# A nanobody against a *Paenibacillus contaminans* nucleotidyltransferase family protein, substitution by substitution

The target is a nucleotidyltransferase family protein from *Paenibacillus contaminans*, and the sequence shown may be one domain of it.

Target sequence: MKGLNMMNLSESILQAMVTLHDRLKPLEANWLVGGSCGLLLQGVPIGREPRDLDVYMDESGVKPFYDYLADLAVDLPHFSRTPIYESILSHYALTGVQLEAVGGFRVRSEGAEYRVEVGSLLAGCGFRATVEDRSIPLMPLAHELAFNMLRGRPDRYEAIAAAMKLNLALHLPPLLSIISRNIFPIGLLERMNDLLDVSLQERMSMSNAGSSFSAGR

Starting nanobody, numbered sequentially along the chain: QVQLQESGGGLVQPGGSLRLSCAASGFTISSSSMGWFRQAPGKEREFVAASSARGYITNYADSVKGRFTISTDNAKNTVYLQMNSLNSGDTAVYYCAAAPDVGGLVILEEQFDYWGQGTQVTVSS

Folding the sequences together gives this model.
């Protein structure tokens, strides 16, 4: 869907990203911008302007992240479990913008088991946006596709799939890595095939030098 | 009426720099994906650089990474290609291309709806 429902990021959100980047410059742990902001930065149209900033990291990154932003924290990092999510959450106020930090994220839904590996996988995919001359690291669209399918958001995963199809060569390798490292039932893989107009099973077979497997049952 | 007009081409010595400009009219570059392609004599046109809407995401051909930079000036509705450390392999006609109202990054020739007339860049030893 070209540009008709494209929403801009507000100046306050952009400034929050700049503040985050500059504060976290010495931090060695990986952190990635995701959610609505990450989607808009990657040209995925969403139905409304984001008011929050979502940031993802491994469990081991939660404390260093908190330590660098403690003066802005509105709570302490805490374990959170819902029927389909597990994570360590913490919240920060960045100039009128709420930031949610999500550490050690796991999603279980529809027979799938997805452990979100920020440091060992997603950060290395190298997706970045330039915001006021800062390089902002992003969750890959492949992650956002899988996550939004597991949480049942067709408004999101359909728009994400359309954006991925603009450059499948860029977006499929991260997706194949996510699938091969997790449990995704065959029914979910078939839905991904339909959304992307591909055969993920064939792509995994053709990339056998990369050691890819079907995760489905 | 969409139009793209390149400028800034010319003759340059190896190791030199040049900045190409592409002035757009009939659409807004801030909401559009923009690209640069080039065609050397007797060769097919090849991708050089691309920018998503608002310039958040960029991509470069391997042969130009680290030497070329795509950027935009939304107030002038103009996209640029800064070319540094030029060599003879960079000699080509350079084309500006646009995909109006496409927010995500595109890099394939067929994804761009509008093209400029091209500007010649010649790197002579």
């Amino acid at each position: 869907m070209k540009g008709l429902n494209m929403m801009n990021l507000s100046e306050s959100i952009l400034q929050a990203m700049v503040t985050l980047h500059d504060r976290l410059k010495p931090l060695e742990a990986n952190w990635l911008v995701g959610g609505s902001c990450g989607l808009l930065l990657q040209g995925v149209p969403i139905g409304r302007e984001p008011r929050d900033l979502d940031v993802y990291m491994d469990e081991s990154g939660v404390k260093p992240f908190y330590d660098y932003l403690a003066d802005l924290a509105v709570d302490l990092p805490h374990f959170s479990r819902t029927p389909i999510y597990e994570s360590i959450l913490s919240h920060y106020a960045l100039t009128g913008v709420q930031l949610e930090a999500v550490g050690g994220f796991r999603v279980r839904s529809e027979g799938a088991e997805y452990r979100v590996e920020v440091g060992s996988l997603l950060a290395g995919c190298g997706f970045r946006a330039t915001v006021e001359d800062r390089s902002i690291p992003l969750m890959p669209l492949a992650h956002e596709l899988a996550f939004n399918m597991l949480r049942g958001r067709p408004d999101r995963y359909e728009a994400i799939a359309a954006a991925m199809k603009l450059n499948l060569a860029l977006h499929l390798p991260p997706l194949l890595s996510i699938i091969s490292r997790n449990i995704f039932p065959i029914g979910l893989l078939e839905r991904m095939n339909d959304l992307l107009d591909v055969s993920l099973q064939e792509r995994m077979s053709m990339s056998n030098a990369g050691s890819s497997f079907s995760a489905g049952r | 009426q969409v139009q793209l007009q390149e400028s800034g081409g010319g003759l340059v010595q190896p190791g030199g720099s040049l900045r190409l400009s592409c002035a757009a009219s009939g659409f807004t570059i801030s909401s559009s994906s923009m690209g640069w392609f080039r065609q050397a004599p007797g060769k097919e046109r090849e991708f050089v650089a691309a920018s998503s809407a608002r310039g958040y995401i960029t991509n470069y051909a391997d042969s130009v990474k680290g030497r070329f930079t795509i950027s935009t000036d939304n107030a002038k509705n103009t996209v640029y290609l800064q070319m540094n450390s030029l060599n003879s392999g960079d000699t080509a006609v350079y084309y500006c291309a646009a995909a109006p109202d496409v927010g995500g990054l595109v890099i394939l020739e067929e994804q761009f709806d509008y093209w400029g007339q091209g500007t010649q860049v010649t790197v002579s030893s």

The structures and the effects described here all come from a structure prediction model's view of the interface, and no experiment has confirmed them.

## G103R with G104P

We begin in CDR3 of the binder, where two neighbouring glycines become arginine and proline. Predicted affinity rises, and this design becomes the baseline.

In the starting design, G103 only grazes the target's M6 and G43, and G104 makes similarly light contact with Q42, G43 and L166. After the change, R103 lies firmly against M6 and G43 and hydrogen-bonds to target N8, while P104 rests on G43, A163 and L166. The binder's R54, in CDR2, gives up its own hydrogen bond to N8. A likely reason for the gain is simply size: two residues with almost no side chain give way to two that can cover the surface. The pair is tested together, so neither gets separate credit.

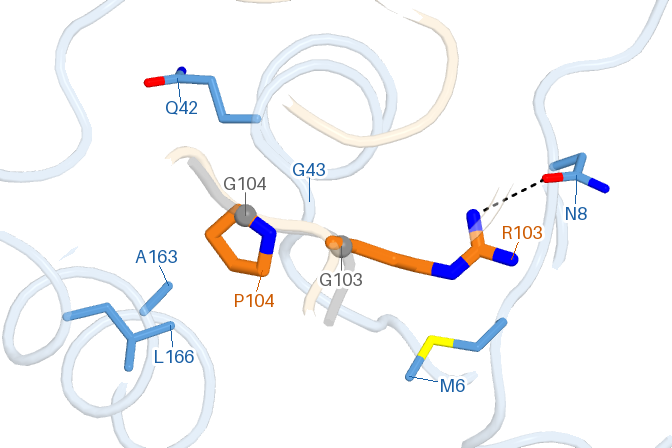
G103R and G104P near target residues M6, N8, Q42, G43, A163 and L166, with the old side chains in gray, the new ones in orange and the target's residues in blue. Only one of the repeated predictions is pictured each time, with dashes for its possible hydrogen bonds; the discussion ignores those that don't recur across predictions.

## R103L with L105F

Now the new arginine becomes leucine, and two positions along, L105 becomes phenylalanine. This design is expected to be a far weaker binder, so the baseline stays.

In the baseline, R103 covers target M6 and G43 and bonds to N8, whereas L105 makes only slight contact with N167 and L170. With both substitutions in place, the model no longer settles on a placement for the binder, so there are no new contacts to read. Leucine carries no charge and cannot hydrogen-bond through its side chain, which may matter here, but the added bulk of F105 is a second suspect.

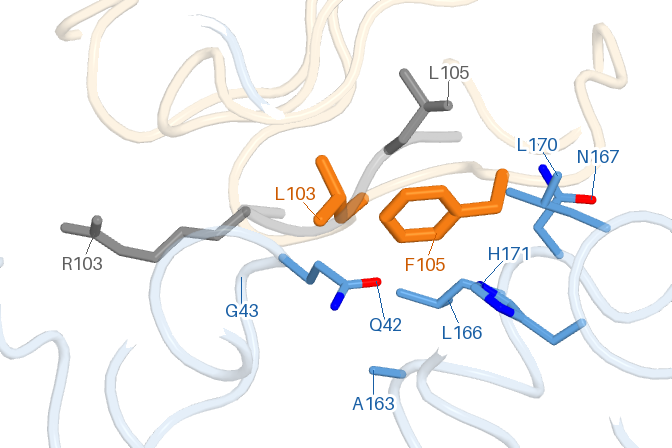
R103L and L105F, with the variant laid onto the earlier design's pose, near target residues Q42, G43, A163, L166, N167, L170 and H171.

## S52Y with Y56F

We move to CDR2 of the binder, where one substitution adds an aromatic ring and the other trims a hydroxyl from an existing one. The complex is predicted to be strongly destabilized, and the baseline is kept.

S52 has only a light touch on target L41. Y56 does much more: its side chain sits against L14, L41 and V131, and its backbone hydrogen-bonds with the backbone of T130. The variant has no reliable modelled position. Phenylalanine keeps the ring, so the lost hydroxyl and the much larger residue at 52 are both possible causes, and the contacts cannot choose between them.

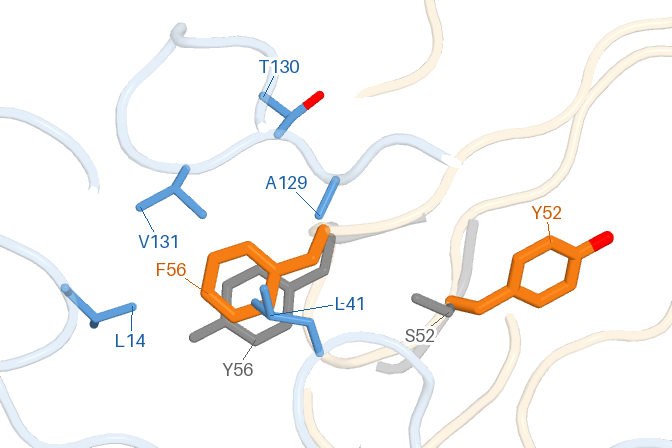
Y56F and S52Y, with the variant laid onto the earlier design's pose, near target residues L14, L41, A129, T130 and V131.

## R54G with I107V

Here both substitutions make the side chain smaller, one in CDR2 and one in CDR3. The modelled interaction gets stronger, and this design replaces the baseline.

Since R103 arrived, the binder's R54 has only brushed target N8; as glycine, it has no lasting contact at all. I107 lies against target N167, and V107 keeps just a light touch there. So the prediction improves while the listed contacts shrink, and they do not explain why. One possibility is that a large charged side chain at 54 was doing little useful work. The two changes remain unseparated.

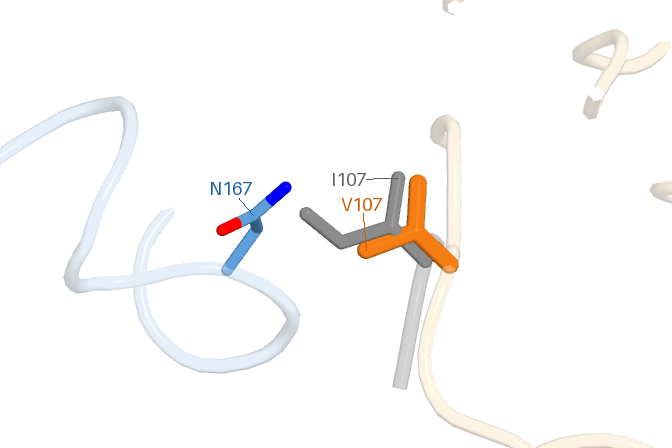
I107V near target residue N167.

## G55M with R103L

Leucine returns at 103, this time with methionine replacing G55 in CDR2. Predicted affinity falls sharply, and nothing is carried forward.

G55 barely meets target T130, while R103 still covers M6 and G43; its bond to N8 no longer appears in this baseline. With both changes, confidence in the binder's placement is lost. R103L now has two poor predictions with two different partners, which adds to the suspicion that an uncharged side chain suits this spot less well. Still, M55 puts a long side chain where there was none, so the case is not closed.

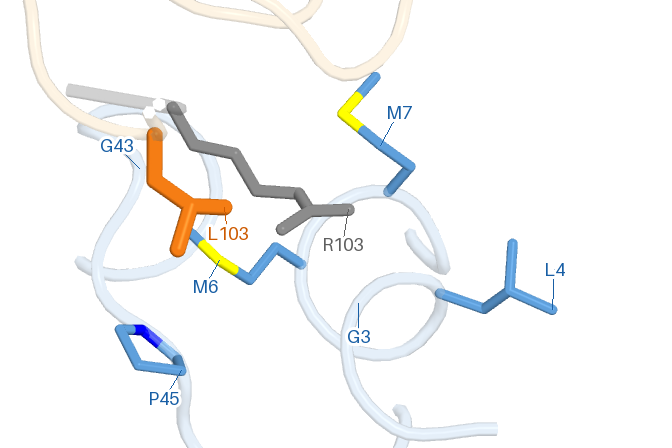
R103L, with the variant laid onto the earlier design's pose, near target residues G3, L4, M6, M7, G43 and P45.

## S30R with Y56N

Next, a serine in CDR1 becomes arginine, and Y56 becomes asparagine. This design is predicted to bind much worse, leaving the baseline unchanged.

S30 has no steady contact with the target, so there is no existing interaction to lose. Y56 is the opposite case, set against L14, L41 and V131. Asparagine is smaller, polar and has no ring, so it is probably a poor replacement beside those hydrophobic residues. The model finds no dependable pose for the pair, and a new charge at 30 may contribute.

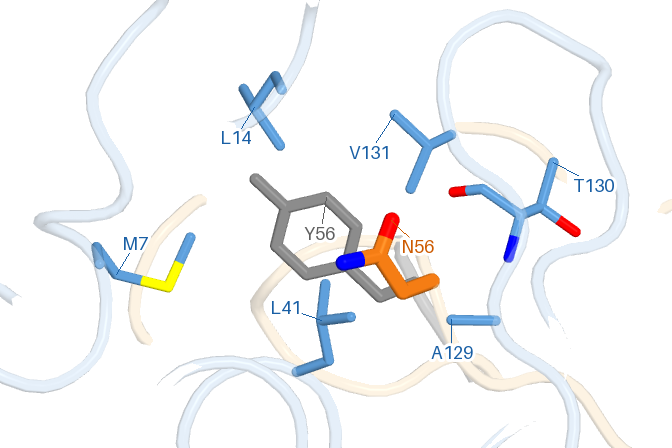
Y56N, with the variant laid onto the earlier design's pose, near target residues M7, L14, L41, A129, T130 and V131.

## S30Q with P104E

Position 30 changes again, to glutamine, alongside glutamate for P104 in CDR3. The modelled interaction becomes far weaker, and the baseline holds.

P104 rests on target G43, A163 and L166, a small and largely nonpolar patch. Glutamate brings a negative charge to it, which plausibly costs more than it returns. No trustworthy placement emerges for the variant, so we cannot see where E104 would go, and Q30 was changed at the same time.

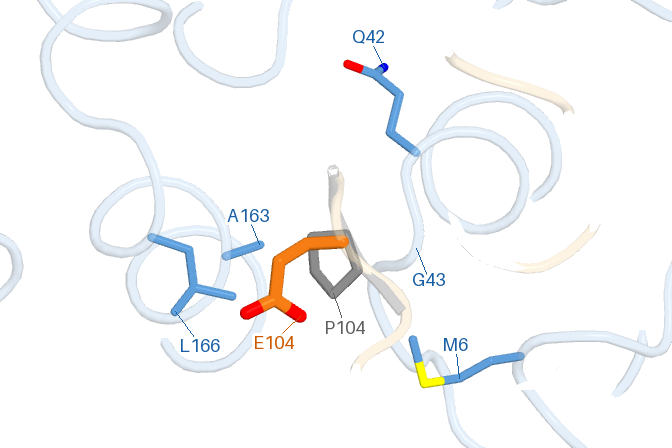
P104E, with the variant laid onto the earlier design's pose, near target residues M6, Q42, G43, A163 and L166.

## G54N with I57F

In CDR2, the recently introduced glycine becomes asparagine, and I57 becomes phenylalanine. Expected binding drops heavily, and the baseline remains.

G54 has no steady partner on the target. I57 is well occupied, lying against L41, Q42 and A129. Phenylalanine is still hydrophobic but larger and flat, so it may not fit the space isoleucine fills. The predicted arrangement is lost as a whole, and N54 cannot be excluded as a cause.

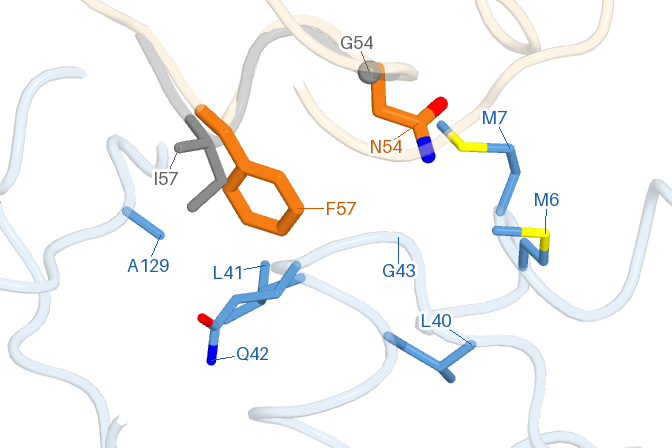
I57F and G54N, with the variant laid onto the earlier design's pose, near target residues M6, M7, L40, L41, Q42, G43 and A129.

## S30N with I57Y

A second aromatic residue is tried at 57, now tyrosine, with asparagine at 30. Again the complex is predicted to be much less stable, and the substitutions are dropped.

The baseline contacts at stake are the same: I57 against target L41, Q42 and A129, and nothing steady from S30. The variant has no well-defined pose. Tyrosine shares phenylalanine's bulk and adds a hydroxyl, so a size limit at 57 would fit both results, though each came with a partner.

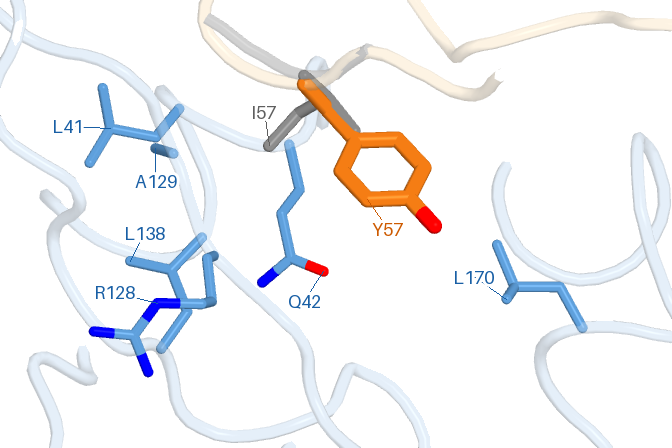
I57Y, with the variant laid onto the earlier design's pose, near target residues L41, Q42, R128, A129, L138 and L170.

## Y56R with R103G

Arginine goes in at 56 and comes out at 103. The design is expected to bind far more weakly, so the baseline stands.

Two contact points change together: Y56 against L14, L41 and V131, and R103 against M6 and G43. The model cannot place the result with confidence. A positive charge among the target's hydrophobic side chains at 56 is a reasonable suspect. The starting design also had glycine at 103 and still had a modelled interface, but its surroundings were different, so that is only a hint.

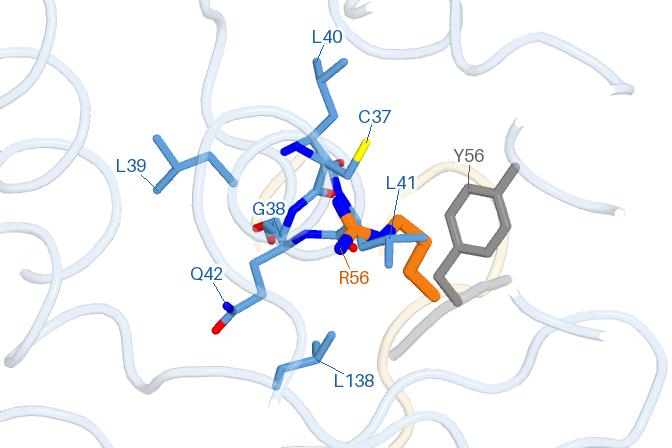
Y56R, with the variant laid onto the earlier design's pose, near target residues C37, G38, L39, L40, L41, Q42 and L138.

## S52G with G55D

These two CDR2 positions sit at the edge of the contact: S52 touches target L41 lightly, and G55 does the same with T130. Even so, predicted affinity falls a long way when they become glycine and aspartate, and the baseline is retained.

So little contact is at stake that its loss hardly accounts for the size of the drop. The pose itself becomes uncertain. Perhaps the new negative charge at 55 is unwelcome, or the loop is sensitive to change; the contacts do not tell us.

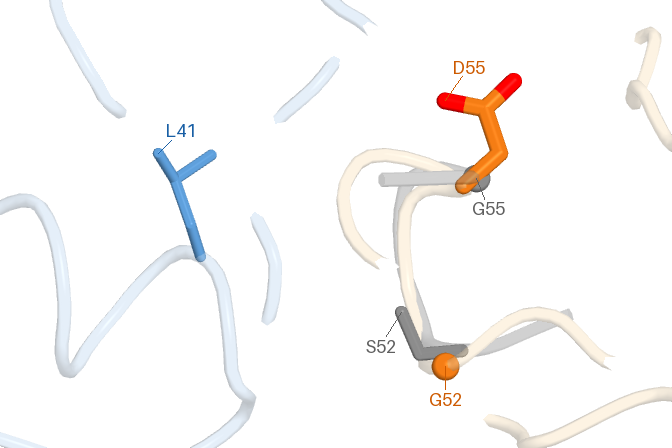
G55D and S52G near target residue L41.

## I57Q with P104Y

One substitution makes a hydrophobic position polar, and the other puts a large ring where proline was. The modelled interaction weakens severely, and neither change is kept.

I57 covers L41, Q42 and A129 on the target; P104 covers G43, A163 and L166. Both patches are disturbed at once, and no convincing placement survives. Glutamine's polarity is a likely handicap beside L41 and A129, while Y104 may be too bulky for its site, but their shares cannot be divided.

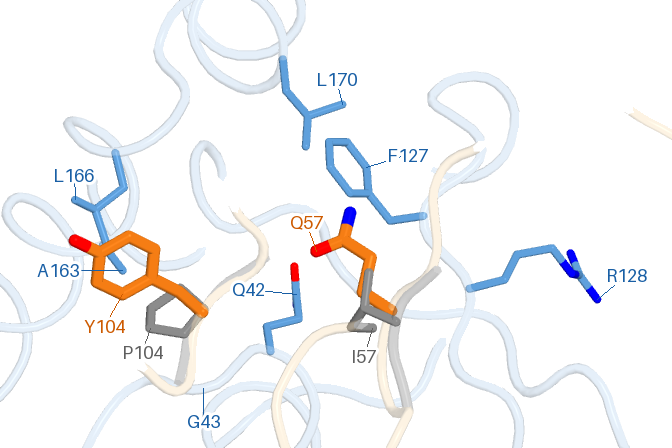
P104Y and I57Q, with the variant laid onto the earlier design's pose, near target residues Q42, G43, F127, R128, A163, L166 and L170.

## G55L with Q111I

Leucine replaces G55, and isoleucine replaces Q111 near the end of CDR3. The design is predicted to be a much poorer binder, and the baseline carries on.

The clearer loss is at 111, where the glutamine side chain hydrogen-bonds to the backbone of target L166. Isoleucine's side chain cannot form that bond, which probably hurts. G55 offers only a faint contact with T130, yet L55 may also disturb the loop. The variant's pose is not reliable enough to say more.

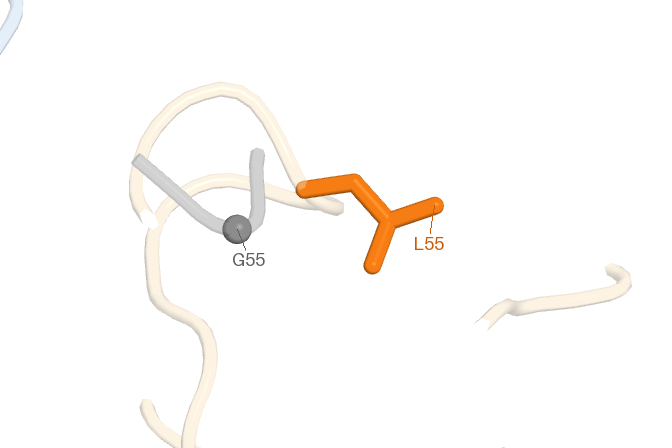
G55L, with no target residue close enough to be drawn.

## I57V with R103G

This is the gentlest change at 57, isoleucine to valine, paired with glycine at 103. Binding is nevertheless predicted to be far worse, and the baseline is unchanged.

This time the predicted pose shifts. V57 and G103 have no steady target contact there, so the coverage of L41, Q42 and A129 by one residue, and of M6 and G43 by the other, is gone. Both substitutions remove side-chain bulk, and that joint loss may loosen the original placement.

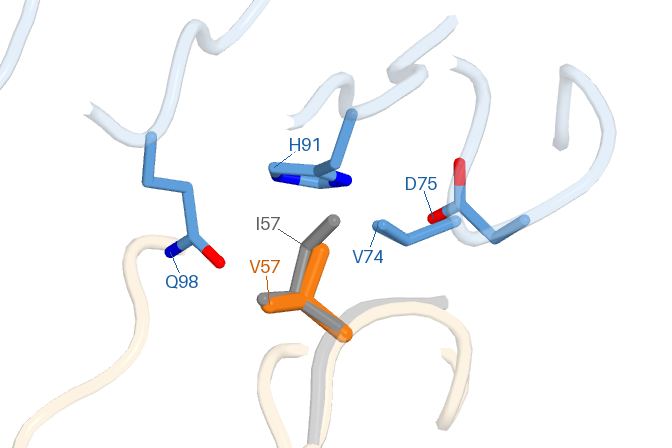
I57V, with the old binder laid onto the new pose, near target residues V74, D75, H91 and Q98.

## S52Y with V106F

Tyrosine returns at 52, now with phenylalanine for V106 in CDR3. The complex is predicted to be heavily destabilized, and the baseline is not replaced.

V106 sits against target L166, and S52 only skims L41. Phenylalanine keeps the hydrophobic character but is considerably larger, so crowding is a fair guess. Y52 adds bulk too, and it has now accompanied two poor predictions. With no settled pose, the blame stays shared.

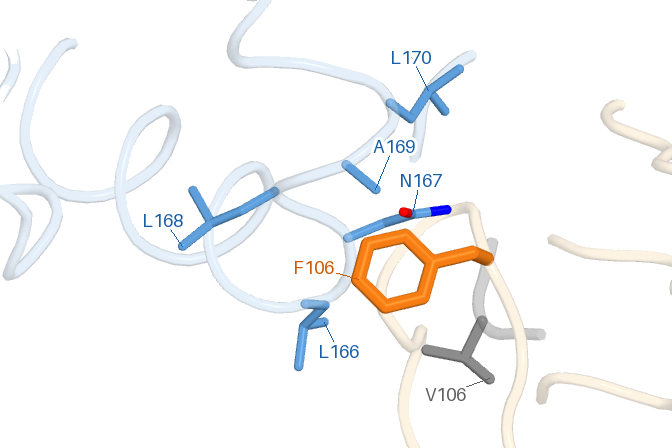
V106F, with the variant laid onto the earlier design's pose, near target residues L166, N167, L168, A169 and L170.

## The design we end with

The best prediction belongs to the design carrying G103R, G104P, R54G and I107V. It is predicted to bind far better than the starting nanobody, with moderate confidence in its interface.

Final nanobody sequence: QVQLQESGGGLVQPGGSLRLSCAASGFTISSSSMGWFRQAPGKEREFVAASSAGGYITNYADSVKGRFTISTDNAKNTVYLQMNSLNSGDTAVYYCAAAPDVRPLVVLEEQFDYWGQGTQVTVSS

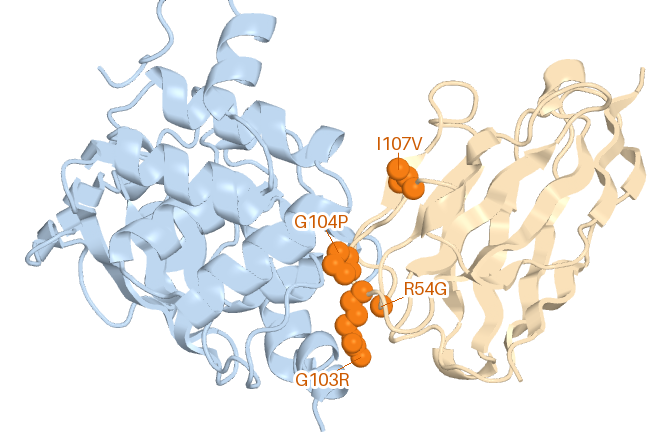
The whole final complex, with the target in pale blue, the binder in pale orange and the side chains that differ from the start as orange spheres.

## What this target wants from a binder

The predictions favor two cooperating patches. In CDR2, keep tyrosine at 56 against target L14, L41 and V131, and isoleucine at 57 against L41, Q42 and A129. Phenylalanine, asparagine and arginine at 56 all appear in poor predictions, as do phenylalanine, tyrosine, glutamine and valine at 57.

In CDR3, they favor arginine at 103 over M6 and G43, compact proline at 104 over G43, A163 and L166, a modest hydrophobic residue at 106 beside L166, and glutamine at 111 for its bond to the L166 backbone. Be wary of charge or a large ring at 104, and of extra bulk at 106.

Light contact does not mean freedom to change. Designs altered at 30, 52 or 55 are all predicted to do badly, though always with a second substitution. At 54 and 107, the smaller glycine and valine are favored as a pair. Since every design changes two positions, these are preferences to test one at a time, not settled rules.